# Side-chain changes in a minibinder for a DUF1667 protein

The target is a DUF1667 domain-containing protein from Thermoplasmata.

Target sequence: MMLRGKMKIYKTCIQCPLGCRIVVKKEGKKILEIKGNDCTIGERYVIQEITNPERVITTTVFVKGGEIPLLPVRSEKPIPKNLVKEAIKELSTIVLNAPIKCGEVVYKNIAGTGINIISCRDLHKYHST

Starting binder sequence: GPPYEFTEEEIAEIRKAARELLKKGENLVYIELGDIDVTVRVVEQKGKDPIAAVIAYKNGNEMDESPQIIEVN

Structure prediction before any mutation:
């Protein structure tokens, strides 16, 4: 039964190998109860996810000089979830040039966060000869 | 590990998002599919149906390092 503003949600903690399935009762942003965590790290994870969710962005960007011109990229650090759509829009028009090395910064200061976007892999030049 | 395996329902949502991108003349969108997030990049191909290049991310875990290719139609 849901009271006004009260809800139960489920989160899987990934901060350690245990993978705790955590159940949270909340009312708005107020956390009423947390169950299923085996340590304080899981508790902190759930609190952050509910109040200030963050995401590592993982997506593609266009690359010239490749056969299929897409490079998987990721943010160096998590960014606020409410900025993910803006970040994706910024990356939607970026075109890079091969070659690119794994870990190379390919876009700086995503969505004004001060966080960089890096390449997830090596991407070599297209070999046509 | 093995690539993330999308369910039939997830693939249907990805295709729906890809078709919306084509309708709007856009090529990249972020969507949430239950406990995973995905980015969907539509790539048009010369003389062929478009494809969707998709990367999944699950709550702090990277699912794939390379995009999976899904035909839009």
């Amino acid at each position: 039964m849901m009271l006004r503003g009260k809800m139960k949600i489920y989160k899987t903690c990934i901060q350690c190998p245990l993978g705790c399935r955590i159940v949270v009762k909340k009312e708005g942003k107020k956390i009423l109860e947390i169950k299923g965590n085996d340590c304080t790290i899981g508790e902190r994870y759930v609190i952050q996810e509910i109040t200030n969710p963050e995401r590592v962005i993982t997506t593609t960007v266009f690359v010239k000089g490749g056969e299929i011109p897409l490079l998987p990229v990721r943010s160096e650090k998590p960014i606020p979830k409410n900025l993910v759509k803006e970040a994706i829009k910024e990356l939607s028009t970026i075109v890079l040039n091969a070659p690119i090395k794994c870990g190379e910064v390919v876009y700086k200061n995503i969505a004004g966060t001060g966080i960089n976007i890096i390449s997830c892999r090596d991407l070599h030049k297209y070999h046509s000869t | 590990g093995p690539p993330y395996e999308f369910t039939e329902e997830e693939i249907a949502e990805i295709r729906k998002a890809a078709r919306e991108l084509l309708k709007k003349g856009e090529n990249l969108v972020y969507i949430e599919l239950g406990d995973i997030d995905v980015t969907v990049r539509v790539v048009e191909q010369k003389g062929k149906d478009p494809i969707a290049a998709v990367i999944a991310y699950k709550n702090g875990n990277e699912m794939d390092e390379s995009p999976q290719i899904i035909e839009v139609n």

Every structure and outcome here is computed rather than measured.

## Histidine in place of Leu28

Per the model, binding moves upward with histidine in place of the binder's Leu28. Leucine rests against target Ile88 and Ser92. Histidine keeps both contacts, reaches target Thr59 and Leu91, and hydrogen-bonds to Thr59, Ser92 and the Ile88 backbone. A polar ring probably suits this mix of hydroxyls and hydrocarbon. The change is carried forward.

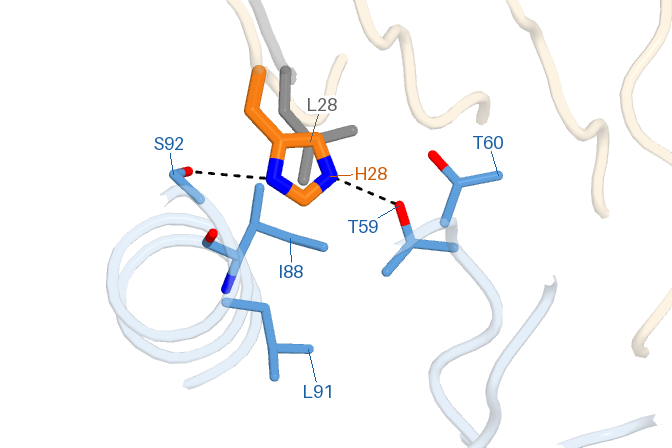
Histidine (orange) in place of Leu28 (gray), with target Thr59, Ile88, Leu91 and Ser92 in blue. Each close-up shows one of several predicted models, with close polar atoms joined by dashes; a bond that most other predictions lack is treated as absent in the text.

## Lysine in place of Glu32, alanine in place of Arg41

This variant's predicted binding is severely impaired. Glu32 forms a salt bridge with target Lys81, while Arg41 hydrogen-bonds to the target backbone at Thr60, Leu91 and Ser92. The variant cannot be placed reliably on the target. Charge repulsion and lost hydrogen bonds are both plausible causes.

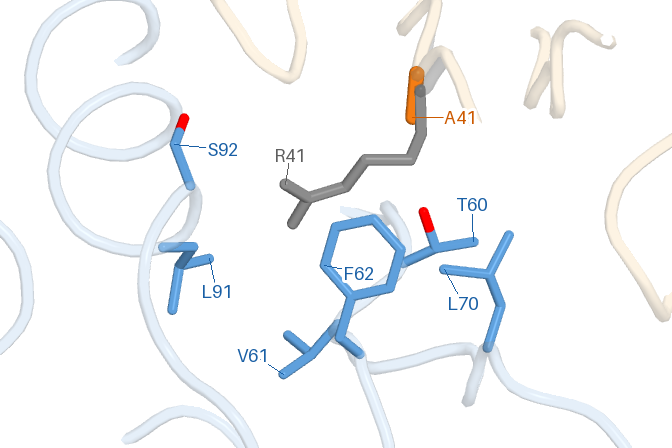
Alanine in place of Arg41, overlaid on the earlier pose, near target Thr60, Phe62, Leu91 and Ser92.

## Isoleucine in place of His28

The thing to know about isoleucine here is that it greatly weakens the predicted interaction. No dependable bound arrangement emerges. Isoleucine cannot make histidine's hydrogen bonds, but neither can the original leucine, so its branching close to the backbone may also fit poorly.

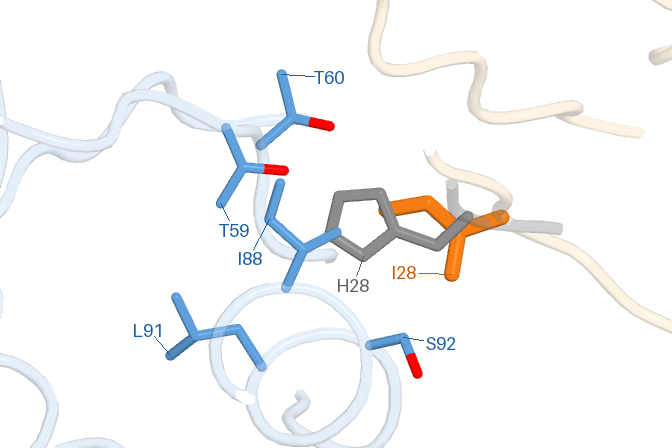
Isoleucine in place of His28, near target Thr59, Ile88 and Ser92.

## Glutamate in place of Asp37, leucine in place of Tyr57

The model says this pair strengthens the interface. Asp37 only grazes target Arg55, whereas glutamate, one carbon longer, lies against it and forms a salt bridge. Leu57 settles onto target Thr58, which tyrosine merely brushes. Either change could be responsible, and both are kept.

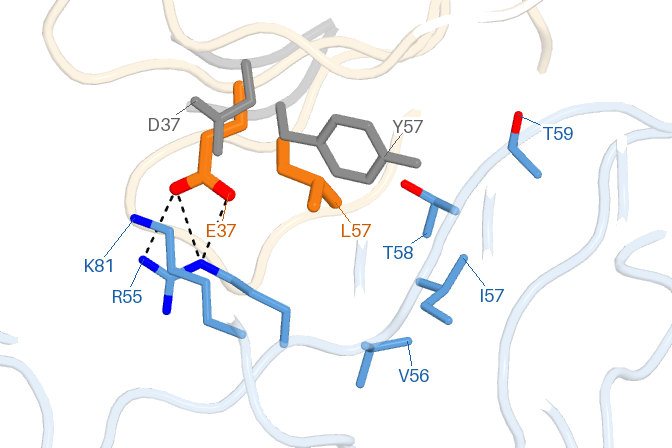
Glutamate in place of Asp37 and leucine in place of Tyr57, near target Arg55, Thr58 and Lys81.

## Tyrosine in place of Glu37

Relative to the best design so far, modelled binding drops with tyrosine at this position. The ring still touches target Arg55, but the salt bridge disappears, suggesting that the charge pairing matters beyond simple contact.

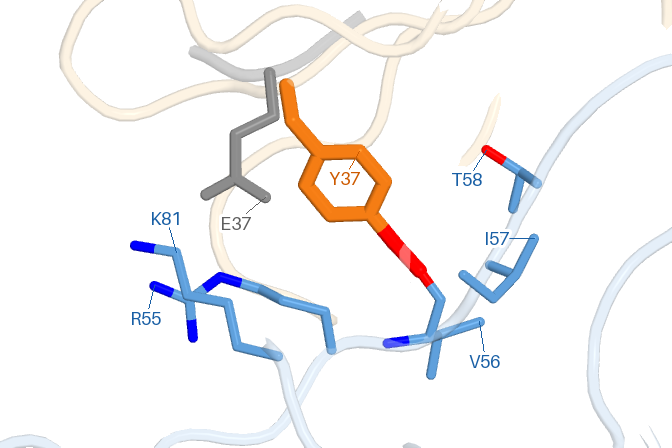
Tyrosine in place of Glu37, near target Arg55 and Lys81.

## Tyrosine in place of Asn27, threonine in place of Asn59

In predicted binding, this variant is essentially unchanged. Asn27 skims target Phe62 and Ser92, and tyrosine finds no lasting contact. Thr59, like the asparagine, only brushes target Ile14, adding faint contacts with target Tyr45, Glu54 and Arg55. Neither loop change is kept.

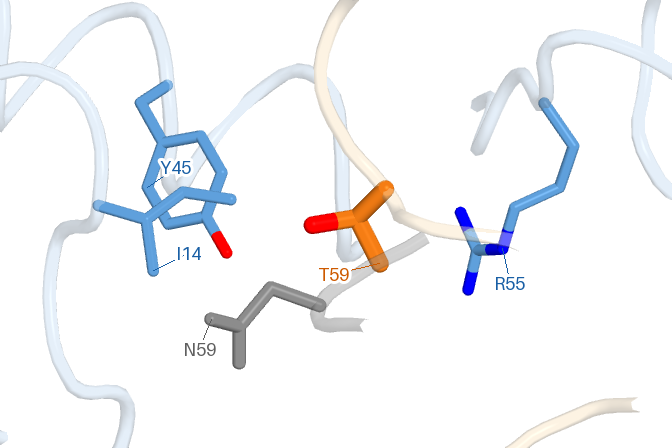
Threonine in place of Asn59, with the old binder overlaid on the new pose, near target Ile14, Tyr45 and Arg55.

## Valine in place of Asn27

The main point about valine here is that it weakens the computed interaction. It gains contact with target Ser92, but the binder's His28, Arg41 and Val43 lose their packing against target Leu91, Ser92 and Leu70, respectively. The new contact may come at its neighbours' expense.

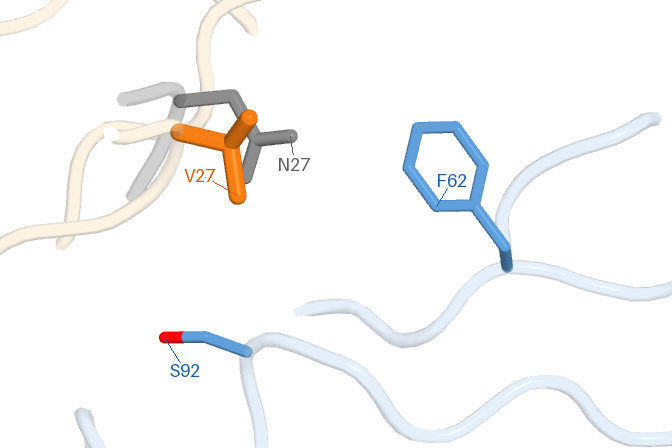
Valine in place of Asn27, near target Phe62 and Ser92.

## Tyrosine in place of Glu37, lysine in place of Arg41

The model says these changes weaken the interface sharply, and it cannot position the binder with confidence. Tyrosine alone is less damaging, so lysine probably adds to the loss. It keeps arginine's charge but lacks the flat group that can donate several hydrogen bonds across the target backbone.

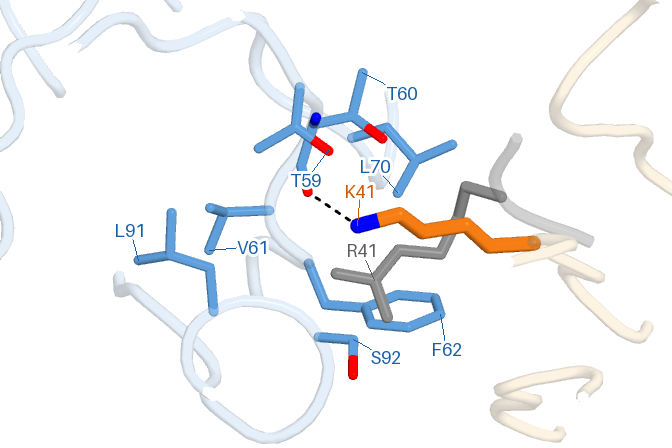
Lysine in place of Arg41, near target Thr60, Phe62, Leu91 and Ser92.

## Methionine in place of Val43

Predicted binding moves neither up nor down to any real degree with methionine here. Both side chains lie against target Phe62 and Leu70, so this hydrophobic patch appears to accept either. Valine stays.

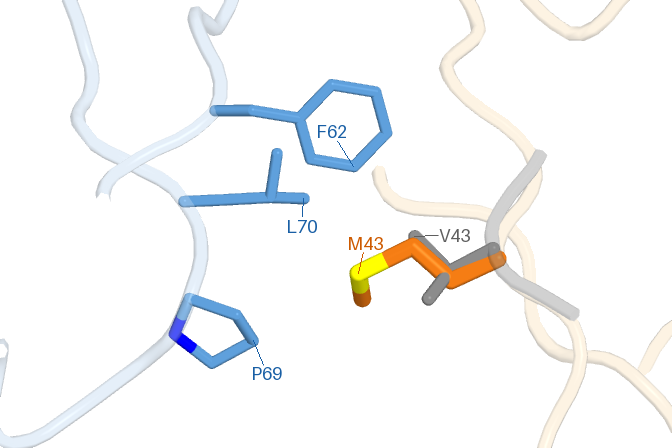
Methionine in place of Val43, near target Phe62, Pro69 and Leu70.

## Serine in place of Arg41, methionine in place of Gly60

Binding is expected to be impaired in this variant. Serine hydrogen-bonds to target Thr60 but gives up arginine's backbone bonds and its packing against target Phe62, Leu70 and Ser92. The binder's Met60 hardly reaches target Glu54. Shortening residue 41 is the likelier cause, though replacing glycine could also strain the loop.

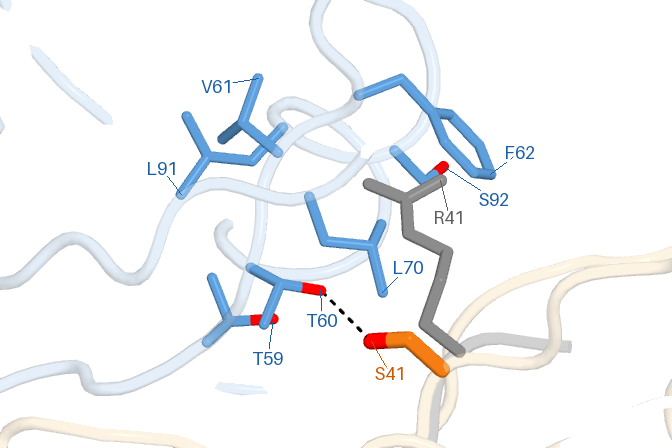
Serine in place of Arg41, near target Thr60, Phe62 and Leu70.

## Leucine in place of Arg41, threonine in place of Leu57

What matters about this pair is that it leaves the predicted interaction about as strong as before. Leu41 loses arginine's hydrogen bonds but covers target Thr60, Val61 and Phe62, while Thr57 retains only a light touch on target Thr58. Nonpolar packing may compensate for the missing bonds. Neither change is adopted.

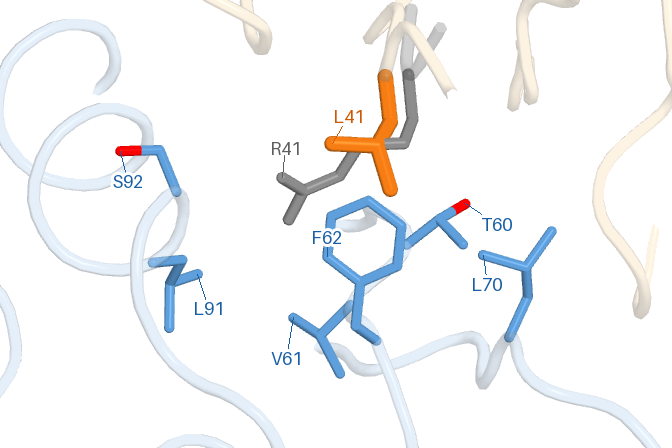
Leucine in place of Arg41, near target Thr60, Val61 and Phe62.

## Tyrosines in place of Val43 and Ile55

According to the model, the two tyrosines strengthen the interface. Tyr43 keeps target Phe62 and trades Leu70 for Pro69; Tyr55 keeps target Thr58 and Thr59 but leaves Thr60. Target Lys81 also shifts from the binder's Glu32 to Glu37. Broad rings may cover the surface better, though the contacts do not single out a cause. This becomes the best design so far.

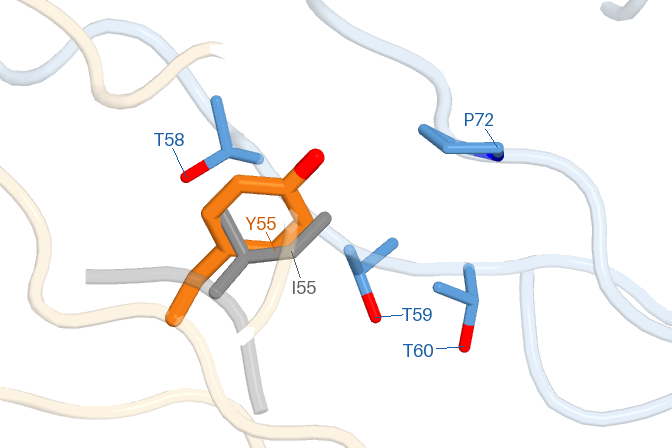
Tyrosine in place of Ile55, near target Thr58, Thr59 and Thr60.

## Histidine in place of Tyr55, tryptophan in place of Asn61

Modelled binding holds roughly level after these changes. Histidine adds hydrogen bonds to target Thr59 and Thr60 and touches target Pro72, while the binder's residue 61 remains peripheral. The gains may be offset by Arg41 losing its hold on target Leu70 and Leu91. Neither change is kept.

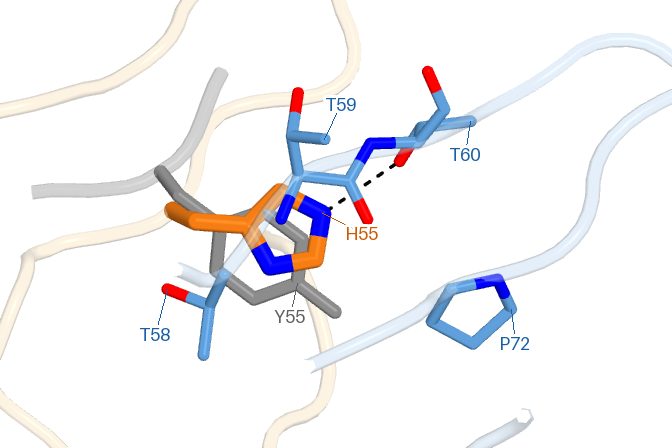
Histidine in place of Tyr55, near target Thr59, Thr60 and Pro72.

## Leucine in place of Asn27

As for computed binding, the leucine variant is impaired. Asn27 now rests on target Phe62. Leucine adds target Ser92, but the binder's His28 loses its hydrogen bond to that serine. As with valine, a nonpolar group pressing there seems to disturb neighbouring contacts.

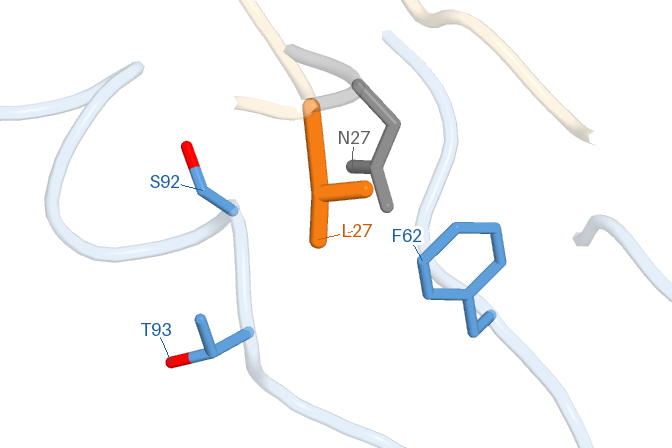
Leucine in place of Asn27, near target Phe62, Ser92 and Thr93.

## Aspartate in place of Glu32, glutamine in place of Glu62

The thing to know about this pair is that it weakens the modelled interaction. Both original residues scarcely meet the target, whereas Asp32 forms a salt bridge with target Lys81 and Gln62 hydrogen-bonds to target Thr58 and Arg74. However, the binder's Glu37 loses packing against Lys81, and its Leu57 comes off target Arg55 and Thr58. The new side chains may be competing for partners already in use.

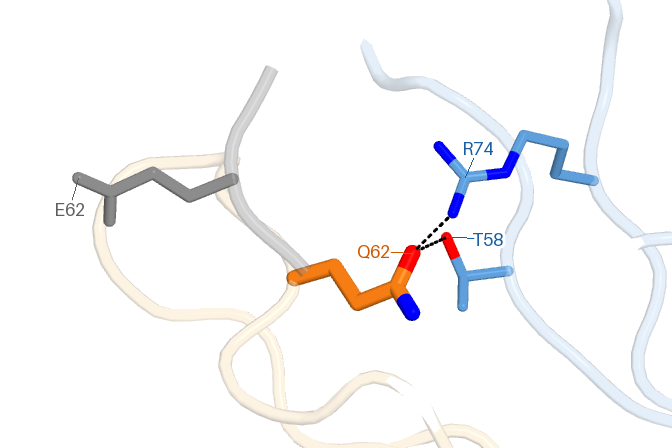
Glutamine in place of Glu62, with the old binder overlaid on the new pose, near target Thr58 and Arg74.

## Leucine in place of His28, proline in place of Glu62

The model says this combination weakens the interface. Leucine touches target Ile88, Leu91 and Ser92 without histidine's hydrogen bonds, and proline gains contact with target Thr58. The result agrees with the earlier preference for histidine, although proline may contribute.

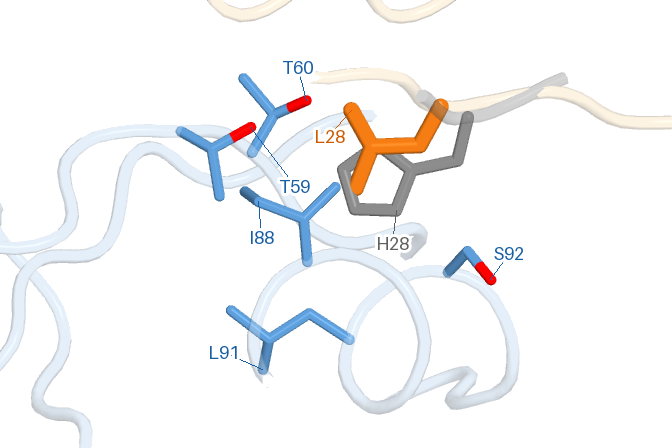
Leucine in place of His28, near target Thr59, Ile88 and Ser92.

## What this target wants from a binder

The best design overall is the variant with the two new tyrosines. It carries His28, Glu37, Tyr43, Tyr55 and Leu57, has a confidently modelled interface, and is predicted to bind far better than the start.

Final binder sequence: GPPYEFTEEEIAEIRKAARELLKKGENHVYIELGDIEVTVRVYEQKGKDPIAAVYALKNGNEMDESPQIIEVN

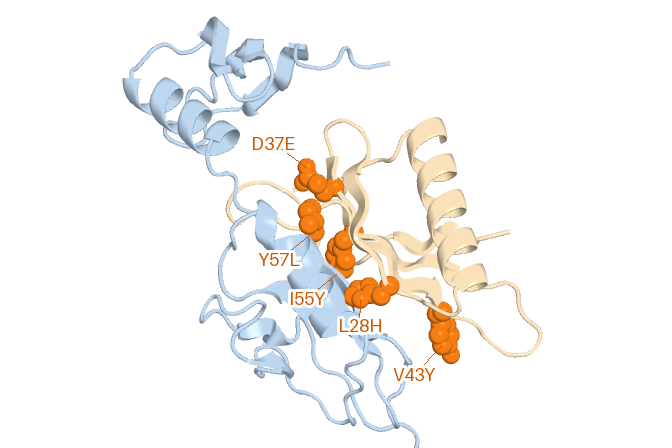
The final complex, with the target pale blue, the binder pale orange and the changed side chains as orange spheres.

The binder's strands carry most of the interface. The predictions most clearly favor histidine at 28, hydrogen-bonding to target Thr59 and Ser92, and glutamate at 37, pairing with target Arg55 and Lys81. At 41 they favor arginine reaching the target backbone, with leucine a possible alternative.

They also favor tyrosine at 43 against target Phe62 and Pro69, and tyrosine at 55 and leucine at 57 against target Thr58, although each arrives as part of a pair. The binder's Tyr30 and Thr39 cover target Ile88 but are never varied.

The predictions argue against leucine or isoleucine at 28, valine or leucine at 27, tyrosine at 37 and, from paired changes only, alanine, serine or lysine at 41. They also suggest caution with any new contact that displaces an existing one.